Student: The target is the DUF3574 domain-containing protein from Fictibacillus macauensis ZFHKF-1.

Target sequence: MGQFKTGVTQGFNFTTGTNYRITVGINDGDTNCQPIPTAQALAYIERVCSVTFPNGYTVLESVTGYTDRRTGRPYVQTSFVIIVLNTTEAEVLECVSLYSQRFNQRILVERTRVDYTYYK

Starting nanobody sequence: QVQLQESGGGLVQAGGSLRLSCAASGTISSETYMGWYRQAPGKERELVAGIGSLGAARYADSVKSRFTISRDNAKNTVYLQMNSLKPEDTAVYYCAALNLGPDFTAYWGQGTQVTVSS

A model of the two together, with the target as the first chain:
């Protein structure tokens, strides 16, 4: 079998990896109010991501609804969804511990096995 | 303001080991990422290793398995254990601290020379 890859690359050539999805609400977890302006919160979120995830990341602004378990009162907050491929659990933990402290919030972390590729 | 002081550099024969230390003066927040960079003559500065406050470590491919970064938060000190040194590791090694808080400030040490002879 030769060294060239004629016809072998038809369609996508996927690699298996791990995707992390991190959802960060920016209401304070005790007051259910937003103490940090949205632009400032996003700047902080992006700053941490740029250091922690050098292979790249995506941040989406979103809305999260929830109910305060003590009072039964519903709330809606601005949140950010961070999508990171090709990182480690240790780096995700570093990232979310900073967000938990900064925003005084529980941070949702989801882990999914994915097939991915970069189309050129 | 944070000042960083590197130590532990020097001359060593190939295959030998060195341990670099970087002590930070002042208070280092939990939002501070620390690391080591190096620069050889005529080359760009490159990341060697980095470590978060919880101990998550990251390494350049060229030093993986040979170098170990560690951090003592109580002493405000980061260490780089360099084993199996090669002449290609010869460079000035710089300690860096990146405060990820609202100020987003980077601090750099003055550098320490590491020279690996063949």
């Amino acid at each position: 079998m030769g060294q060239f890859k004629t016809g072998v690359t038809q369609g996508f050539n996927f690699t298996t990896g791990t995707n992390y999805r991190i959802t960060v609400g920016i209401n304070d977890g005790d007051t259910n109010c937003q103490p940090i302006p949205t632009a400032q919160a996003l700047a902080y979120i992006e700053r941490v991501c740029s250091v922690t995830f050098p292979n790249g990341y995506t941040v989406l602004e979103s809305v999260t609804g929830y109910t305060d378990r003590r009072t039964g009162r519903p709330y809606v907050q601005t949140s950010f969804v961070i999508i990171v491929l090709n990182t480690t659990e240790a780096e995700v933990l570093e990232c979310v511990s900073l967000y938990s402290q900064r925003f005084n919030q529980r941070i949702l972390v989801e882990r999914t096995r994915v097939d991915y590729t970069y189309y050129k | 303001q944070v000042q960083l002081q590197e130590s532990g550099g020097g001359l060593v024969q190939a295959g030998g080991s060195l341990r670099l230390s970087c002590a930070a003066s002042g208070t280092i927040s939990s939002e501070t990422y620390m690391g080591w960079y190096r620069q050889a003559p005529g080359k760009e500065r490159e990341l060697v290793a980095g470590i978060g406050s919880l101990g998550a470590a990251r390494y350049a491919d060229s030093v993986k398995s040979r170098f170990t970064i560690s951090r003592d938060n109580a002493k405000n000190t980061v260490y780089l254990q360099m084993n199996s040194l090669k002449p290609e590791d010869t460079a000035v090694y710089y300690c860096a601290a990146l405060n990820l808080g609202p100020d987003f400030t980077a601090y750099w040490g003055q550098g320490t020379q590491v020279t690996v002879s063949s």

Tutor: Every structure and binding effect discussed here is computed rather than measured.

Student: The first candidate is L100W in the binder's CDR3, where leucine rests against the target's V51. Is predicted binding impaired?

Tutor: No, it's preserved. Tryptophan reaches the target's R47, V48 and L98 as well as V51, but binder S30 loses its hydrogen bond to target Q101. The gain and loss may cancel. The starting design remains the current lead.

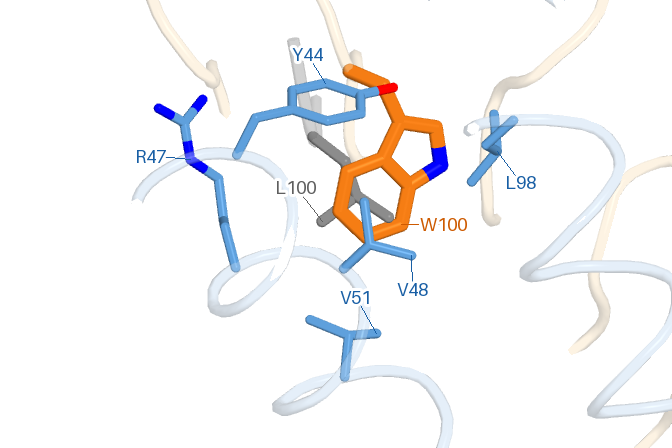
L100W beside target Y44, R47, V48, V51 and L98, with the old side chain gray, the new one orange and target residues blue. Here and below, any dashes link polar atoms that lie close in one sampled model; the discussion ignores those that don't recur across predictions.

Student: Next come E31M in CDR1 and G52R in CDR2. The glutamate hydrogen-bonds to target Y44 and lies against target L98, while the glycine grazes target E94. Is this candidate predicted to be better, worse or the same?

Tutor: Much worse, with no reliable binding pose. Methionine cannot reproduce the glutamate's hydrogen bonding, and arginine may not fit where glycine sits. Either could be responsible.

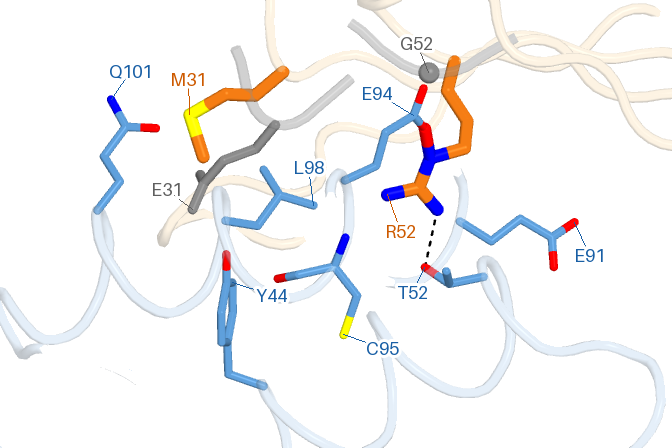
E31M and G52R, with target residues including Y44, E94 and L98.

Student: Binder A56 in CDR2 nestles against target A90, E91 and E94, and makes a backbone hydrogen bond to E94. Would A56G be expected to bind better or worse than the current lead?

Tutor: Worse, and its placement on the target is uncertain. Removing the methyl group probably costs a snug contact and loosens the loop.

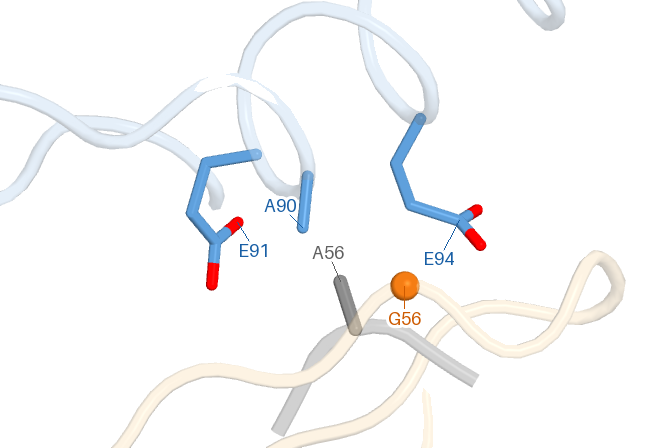
A56G beside target A90, E91 and E94.

Student: That same alanine touches two target glutamates. Which direction does predicted affinity move with A56R?

Tutor: Sharply downward, again without a trustworthy pose. The complementary charge looks attractive, but arginine is probably too long for this spot. Together, the two replacements suggest a space suited to a small side chain.

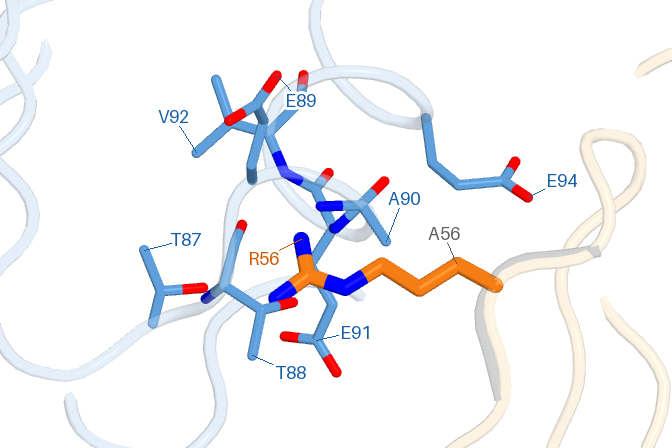
A56R laid onto the earlier design's pose, with target residues including A90, E91 and E94.

Student: Now L54I in CDR2 comes with L98F in CDR3. Binder L54 leans on target L93 and E94, with a backbone hydrogen bond to E94, and the binder's own L98 touches target V51. Might this candidate be expected to bind more poorly?

Tutor: Yes, poorer binding is expected, and no dependable pose emerges. Isoleucine branches close to the backbone and phenylalanine adds bulk, so either might spoil the fit despite being hydrophobic.

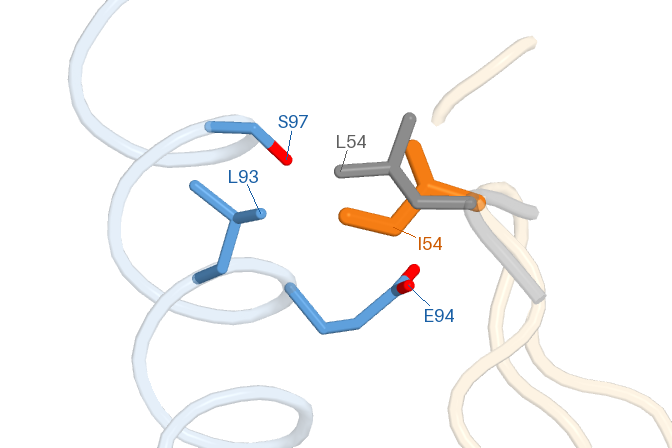
L54I beside target L93, E94 and S97.

Student: Another candidate combines L54F and G55L. Both original residues make backbone hydrogen bonds to target E94, and the leucine also packs against target L93 and E94. Should I expect a boost in binding?

Tutor: Yes, a boost is predicted, and this becomes the current lead. Both backbone bonds survive, F54 lies across target E94, S97 and L98, and binder E31 gains a salt bridge to target R102. The ring plausibly covers this helix surface better, though this pair alone cannot tell us which replacement helps.

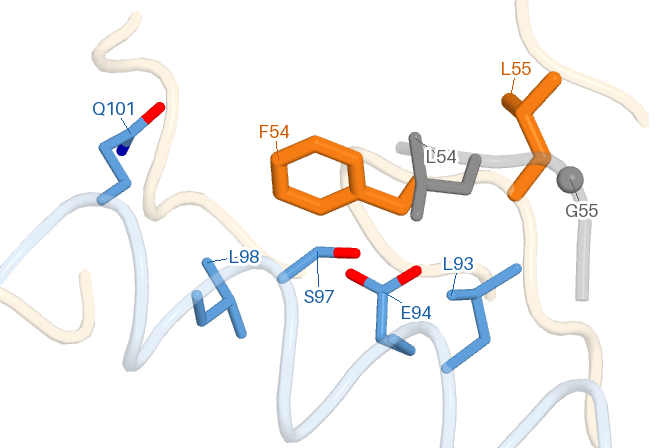
L54F and G55L beside target L93, E94, S97, L98 and Q101.

Student: Binder E31 now has that salt bridge, a hydrogen bond to target Y44, and packing against target Y44 and L98. Does E31V impair predicted binding?

Tutor: Yes, severely. Valine makes no lasting contact with the target. The interface shifts, gaining some contacts but losing others, including the hydrogen bonds from binder S30 and A56. This single replacement suggests that the glutamate's charge and reach anchor CDR1, which also fits the candidate containing E31M.

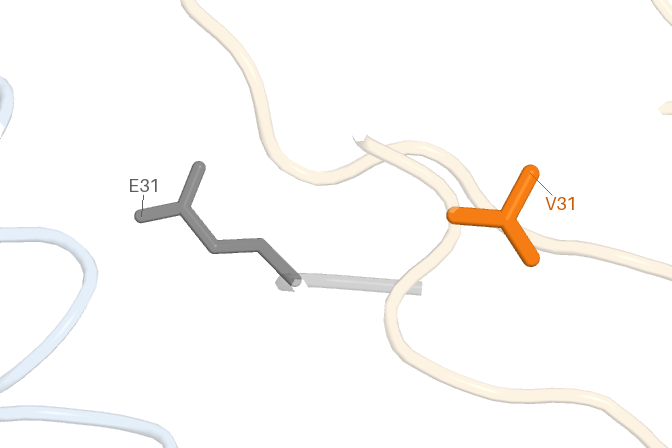
E31V with the old binder laid onto the new pose, where no target residue is close enough to be drawn.

Student: Next door, binder S30 hydrogen-bonds to target Q101. Is S30I predicted to be better, worse or the same as the current lead?

Tutor: Better, so it is carried forward. Isoleucine only brushes target L98 and Q101, and binder L100 picks up target V48. Meanwhile, binder E31, A56 and R58 each lose a contact. The serine's hydrogen bond seems dispensable, but these contacts do not readily explain the gain.

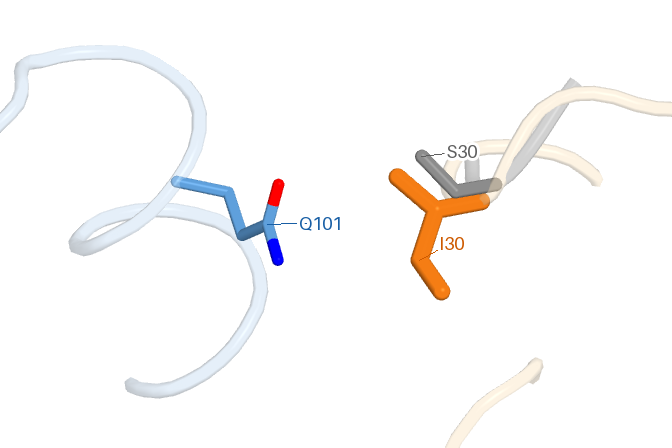
S30I beside target Q101.

Student: In CDR2, L55 makes a backbone hydrogen bond to target E94, and A57 just skims target E91. With L55S and A57M, would the modelled binding be better or worse?

Tutor: Worse. Serine keeps the backbone bond, and methionine finds no consistent partner on the target. So little changes at the interface that the cause is unclear, though either replacement could alter the loop's preferred shape.

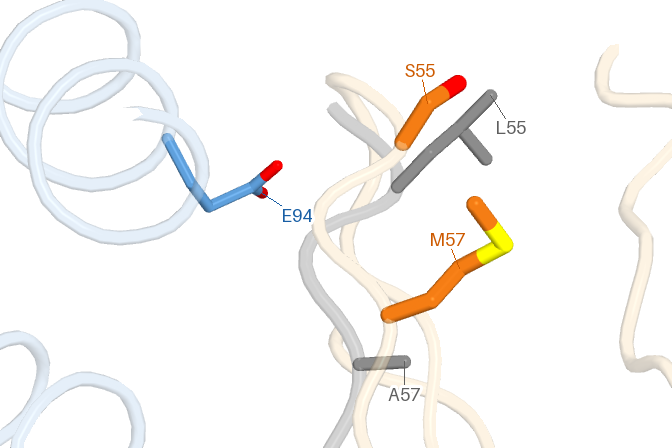
L55S and A57M, with target E94.

Student: Binder R58 in CDR2 hydrogen-bonds to the backbone of target V51 and touches target P54, while F104 in CDR3 lies against target R47. Which way does computed affinity move with R58Q and F104G?

Tutor: It stays about where it is, and the current lead stands. Glutamine keeps the arginine's contacts and adds hydrogen bonds to target E91 and the backbone of T52, while binder A56 regains target A90. Glycine gives up the R47 contact. One replacement may offset the other, or neither may matter much.

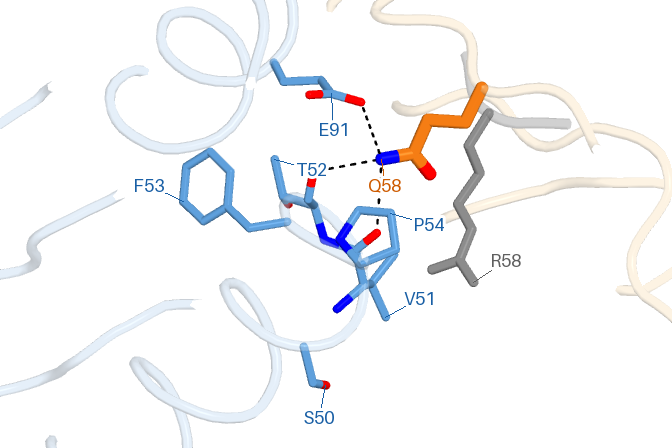
R58Q with target residues including V51, T52, P54 and E91.

Student: In CDR3, G101 makes a backbone hydrogen bond to target R47, and P102 touches target R102. Might G101A with P102S be expected to bind more poorly?

Tutor: Yes, weaker binding is expected. Both new residues make backbone hydrogen bonds to R47, but the packing against target R102 disappears. Glycine allows unusual backbone angles and proline restricts them, so replacing both may unsettle the loop despite the extra bond.

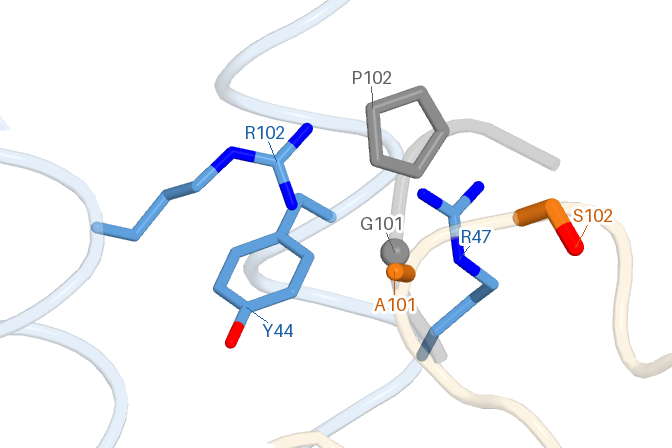
G101A and P102S beside target Y44, R47 and R102.

Student: Binder F54 spans target E94, S97 and L98 and has its backbone bond to E94. Should I expect F54L, restoring the original residue, to boost binding?

Tutor: No, expect a steep decline. Leucine retains both interactions with E94 but does not reach target S97 or L98, and binder R58 loses its bond to target V51. This isolates position 54: in the current lead, the phenylalanine matters greatly, probably because of the surface its ring covers.

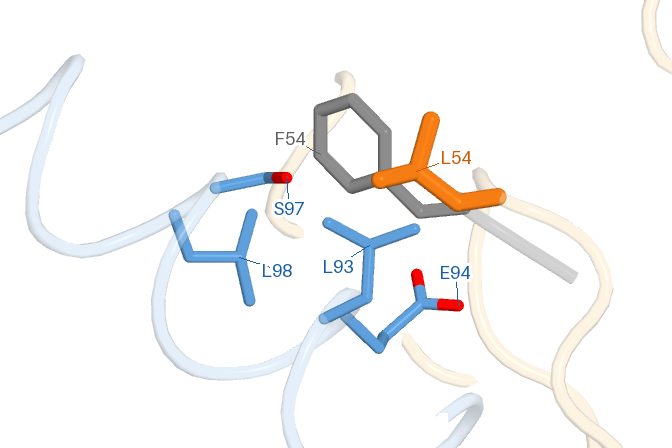
F54L beside target L93, E94, S97 and L98.

Student: What about P102W with F104Y in CDR3? The proline rests on target R102 and the phenylalanine on target R47. Is predicted binding impaired?

Tutor: Not at all; it's enhanced, and this becomes the current lead. Tryptophan keeps the R102 contact and extends to target I36, Q40 and Y44, while tyrosine stays against R47. The broad indole ring suits aromatic and arginine neighbors and is the likelier contributor, although the replacements are not tested separately.

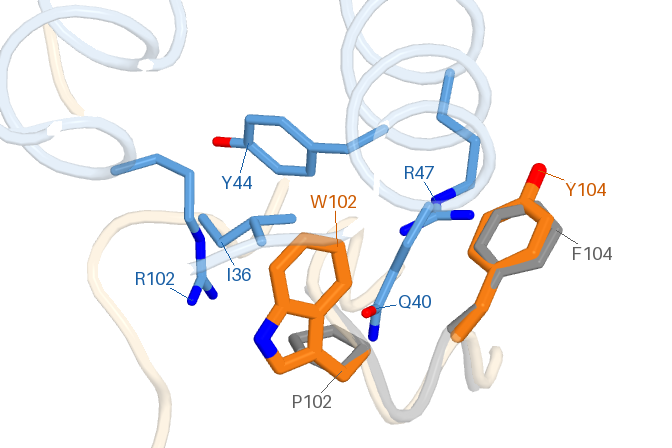
P102W and F104Y beside target I36, Q40, Y44, R47 and R102.

Student: The next candidate pairs L55G with W102V. Binder L55 has its backbone bond to target E94, and W102 covers target I36, Q40, Y44 and R102. Is the prediction better, worse or the same?

Tutor: Worse. Glycine preserves the backbone bond, but valine makes only glancing contact with target R47 and R102. Losing the tryptophan's broad coverage is a plausible cause, though a more flexible CDR2 could contribute.

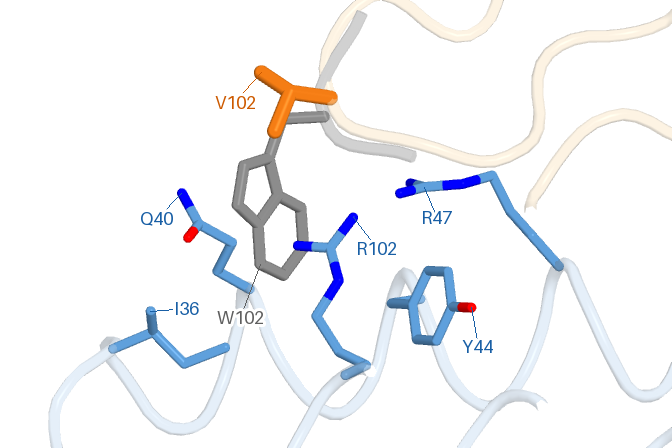
W102V beside target I36, Q40, Y44, R47 and R102.

Student: Consider F54G with G101A. Binder F54 lies on target E94, S97 and L98, with a backbone bond to E94, and G101 has a backbone bond to target R47. Would this be predicted to bind better or worse than the current lead?

Tutor: Far worse. G54 scarcely meets E94, having lost both the packing and the hydrogen bond. A101 keeps its bond, though binder L100 slips off target R47. The missing ring fits the lesson of F54L, but G101A may share the blame.

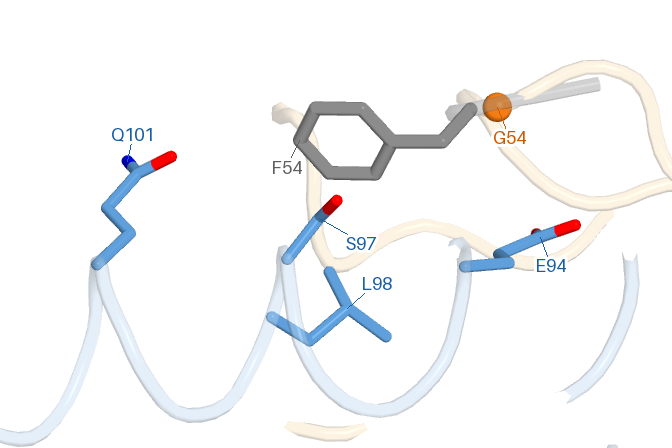
F54G beside target E94, S97, L98 and Q101.

Student: Binder G52 lightly touches target E94, close to where F54 makes its backbone bond and covers target E94, S97 and L98. Where does predicted affinity go with G52L and F54Y?

Tutor: Steeply downward. Leucine packs against target V51, E94 and L98, but tyrosine keeps only the backbone bond. Binder A56, R58 and L100 also lose contacts. Bulk at 52 may push the loop out of position, as it might with G52R, though the tyrosine's hydroxyl could also be at fault.

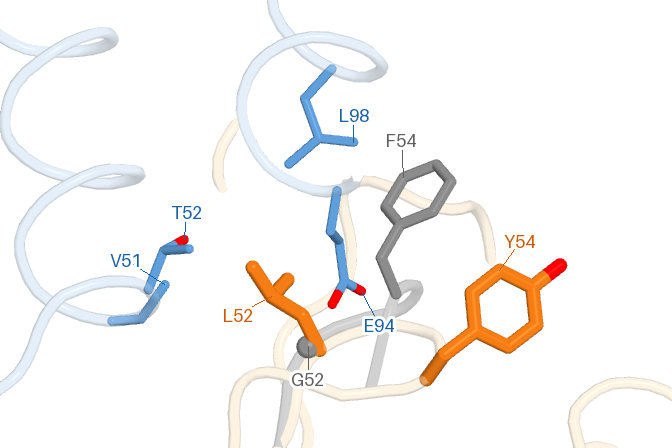
G52L and F54Y with the old binder laid onto the new pose, beside target V51, T52, E94 and L98.

Student: Which design comes out best overall?

Tutor: The one carrying S30I, L54F, G55L, P102W and F104Y. It is predicted to bind far better than the starting nanobody, and its modelled interface is a confident one.

Final sequence: QVQLQESGGGLVQAGGSLRLSCAASGTISIETYMGWYRQAPGKERELVAGIGSFLAARYADSVKSRFTISRDNAKNTVYLQMNSLKPEDTAVYYCAALNLGWDYTAYWGQGTQVTVSS

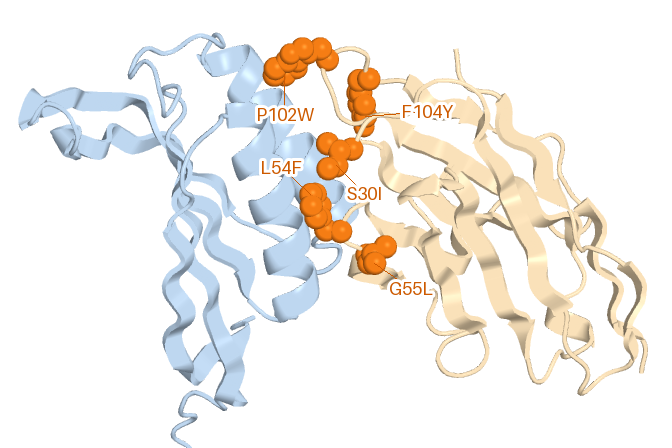
The whole final complex, with the target pale blue, the binder pale orange and side chains that differ from the start as orange spheres.

Student: What does this target want from a binder?

Tutor: The predictions favor gripping its helices with all three loops. In CDR1, they favor glutamate at 31 to pair with target Y44 and R102, and isoleucine over serine at 30. In CDR2, the backbone from 53 to 56 hydrogen-bonds to target E94, with phenylalanine at 54 covering target S97 and L98, and a small alanine at 56. Target V51 receives hydrophobic packing from binder Y33 and L100 and a backbone hydrogen bond from binder R58.

In CDR3, binder L100 and G101 make backbone bonds to target R47, and a large aromatic residue at 102 appears to suit the patch around target I36, Q40, Y44 and R102. The case for binder L55 and Y104 is less certain, since neither is changed alone.

The predictions argue against hydrophobic replacements at 31, smaller side chains at 54, and glycine or arginine at 56. On evidence from paired replacements only, they also discourage adding bulk at 52 or shrinking the tryptophan at 102.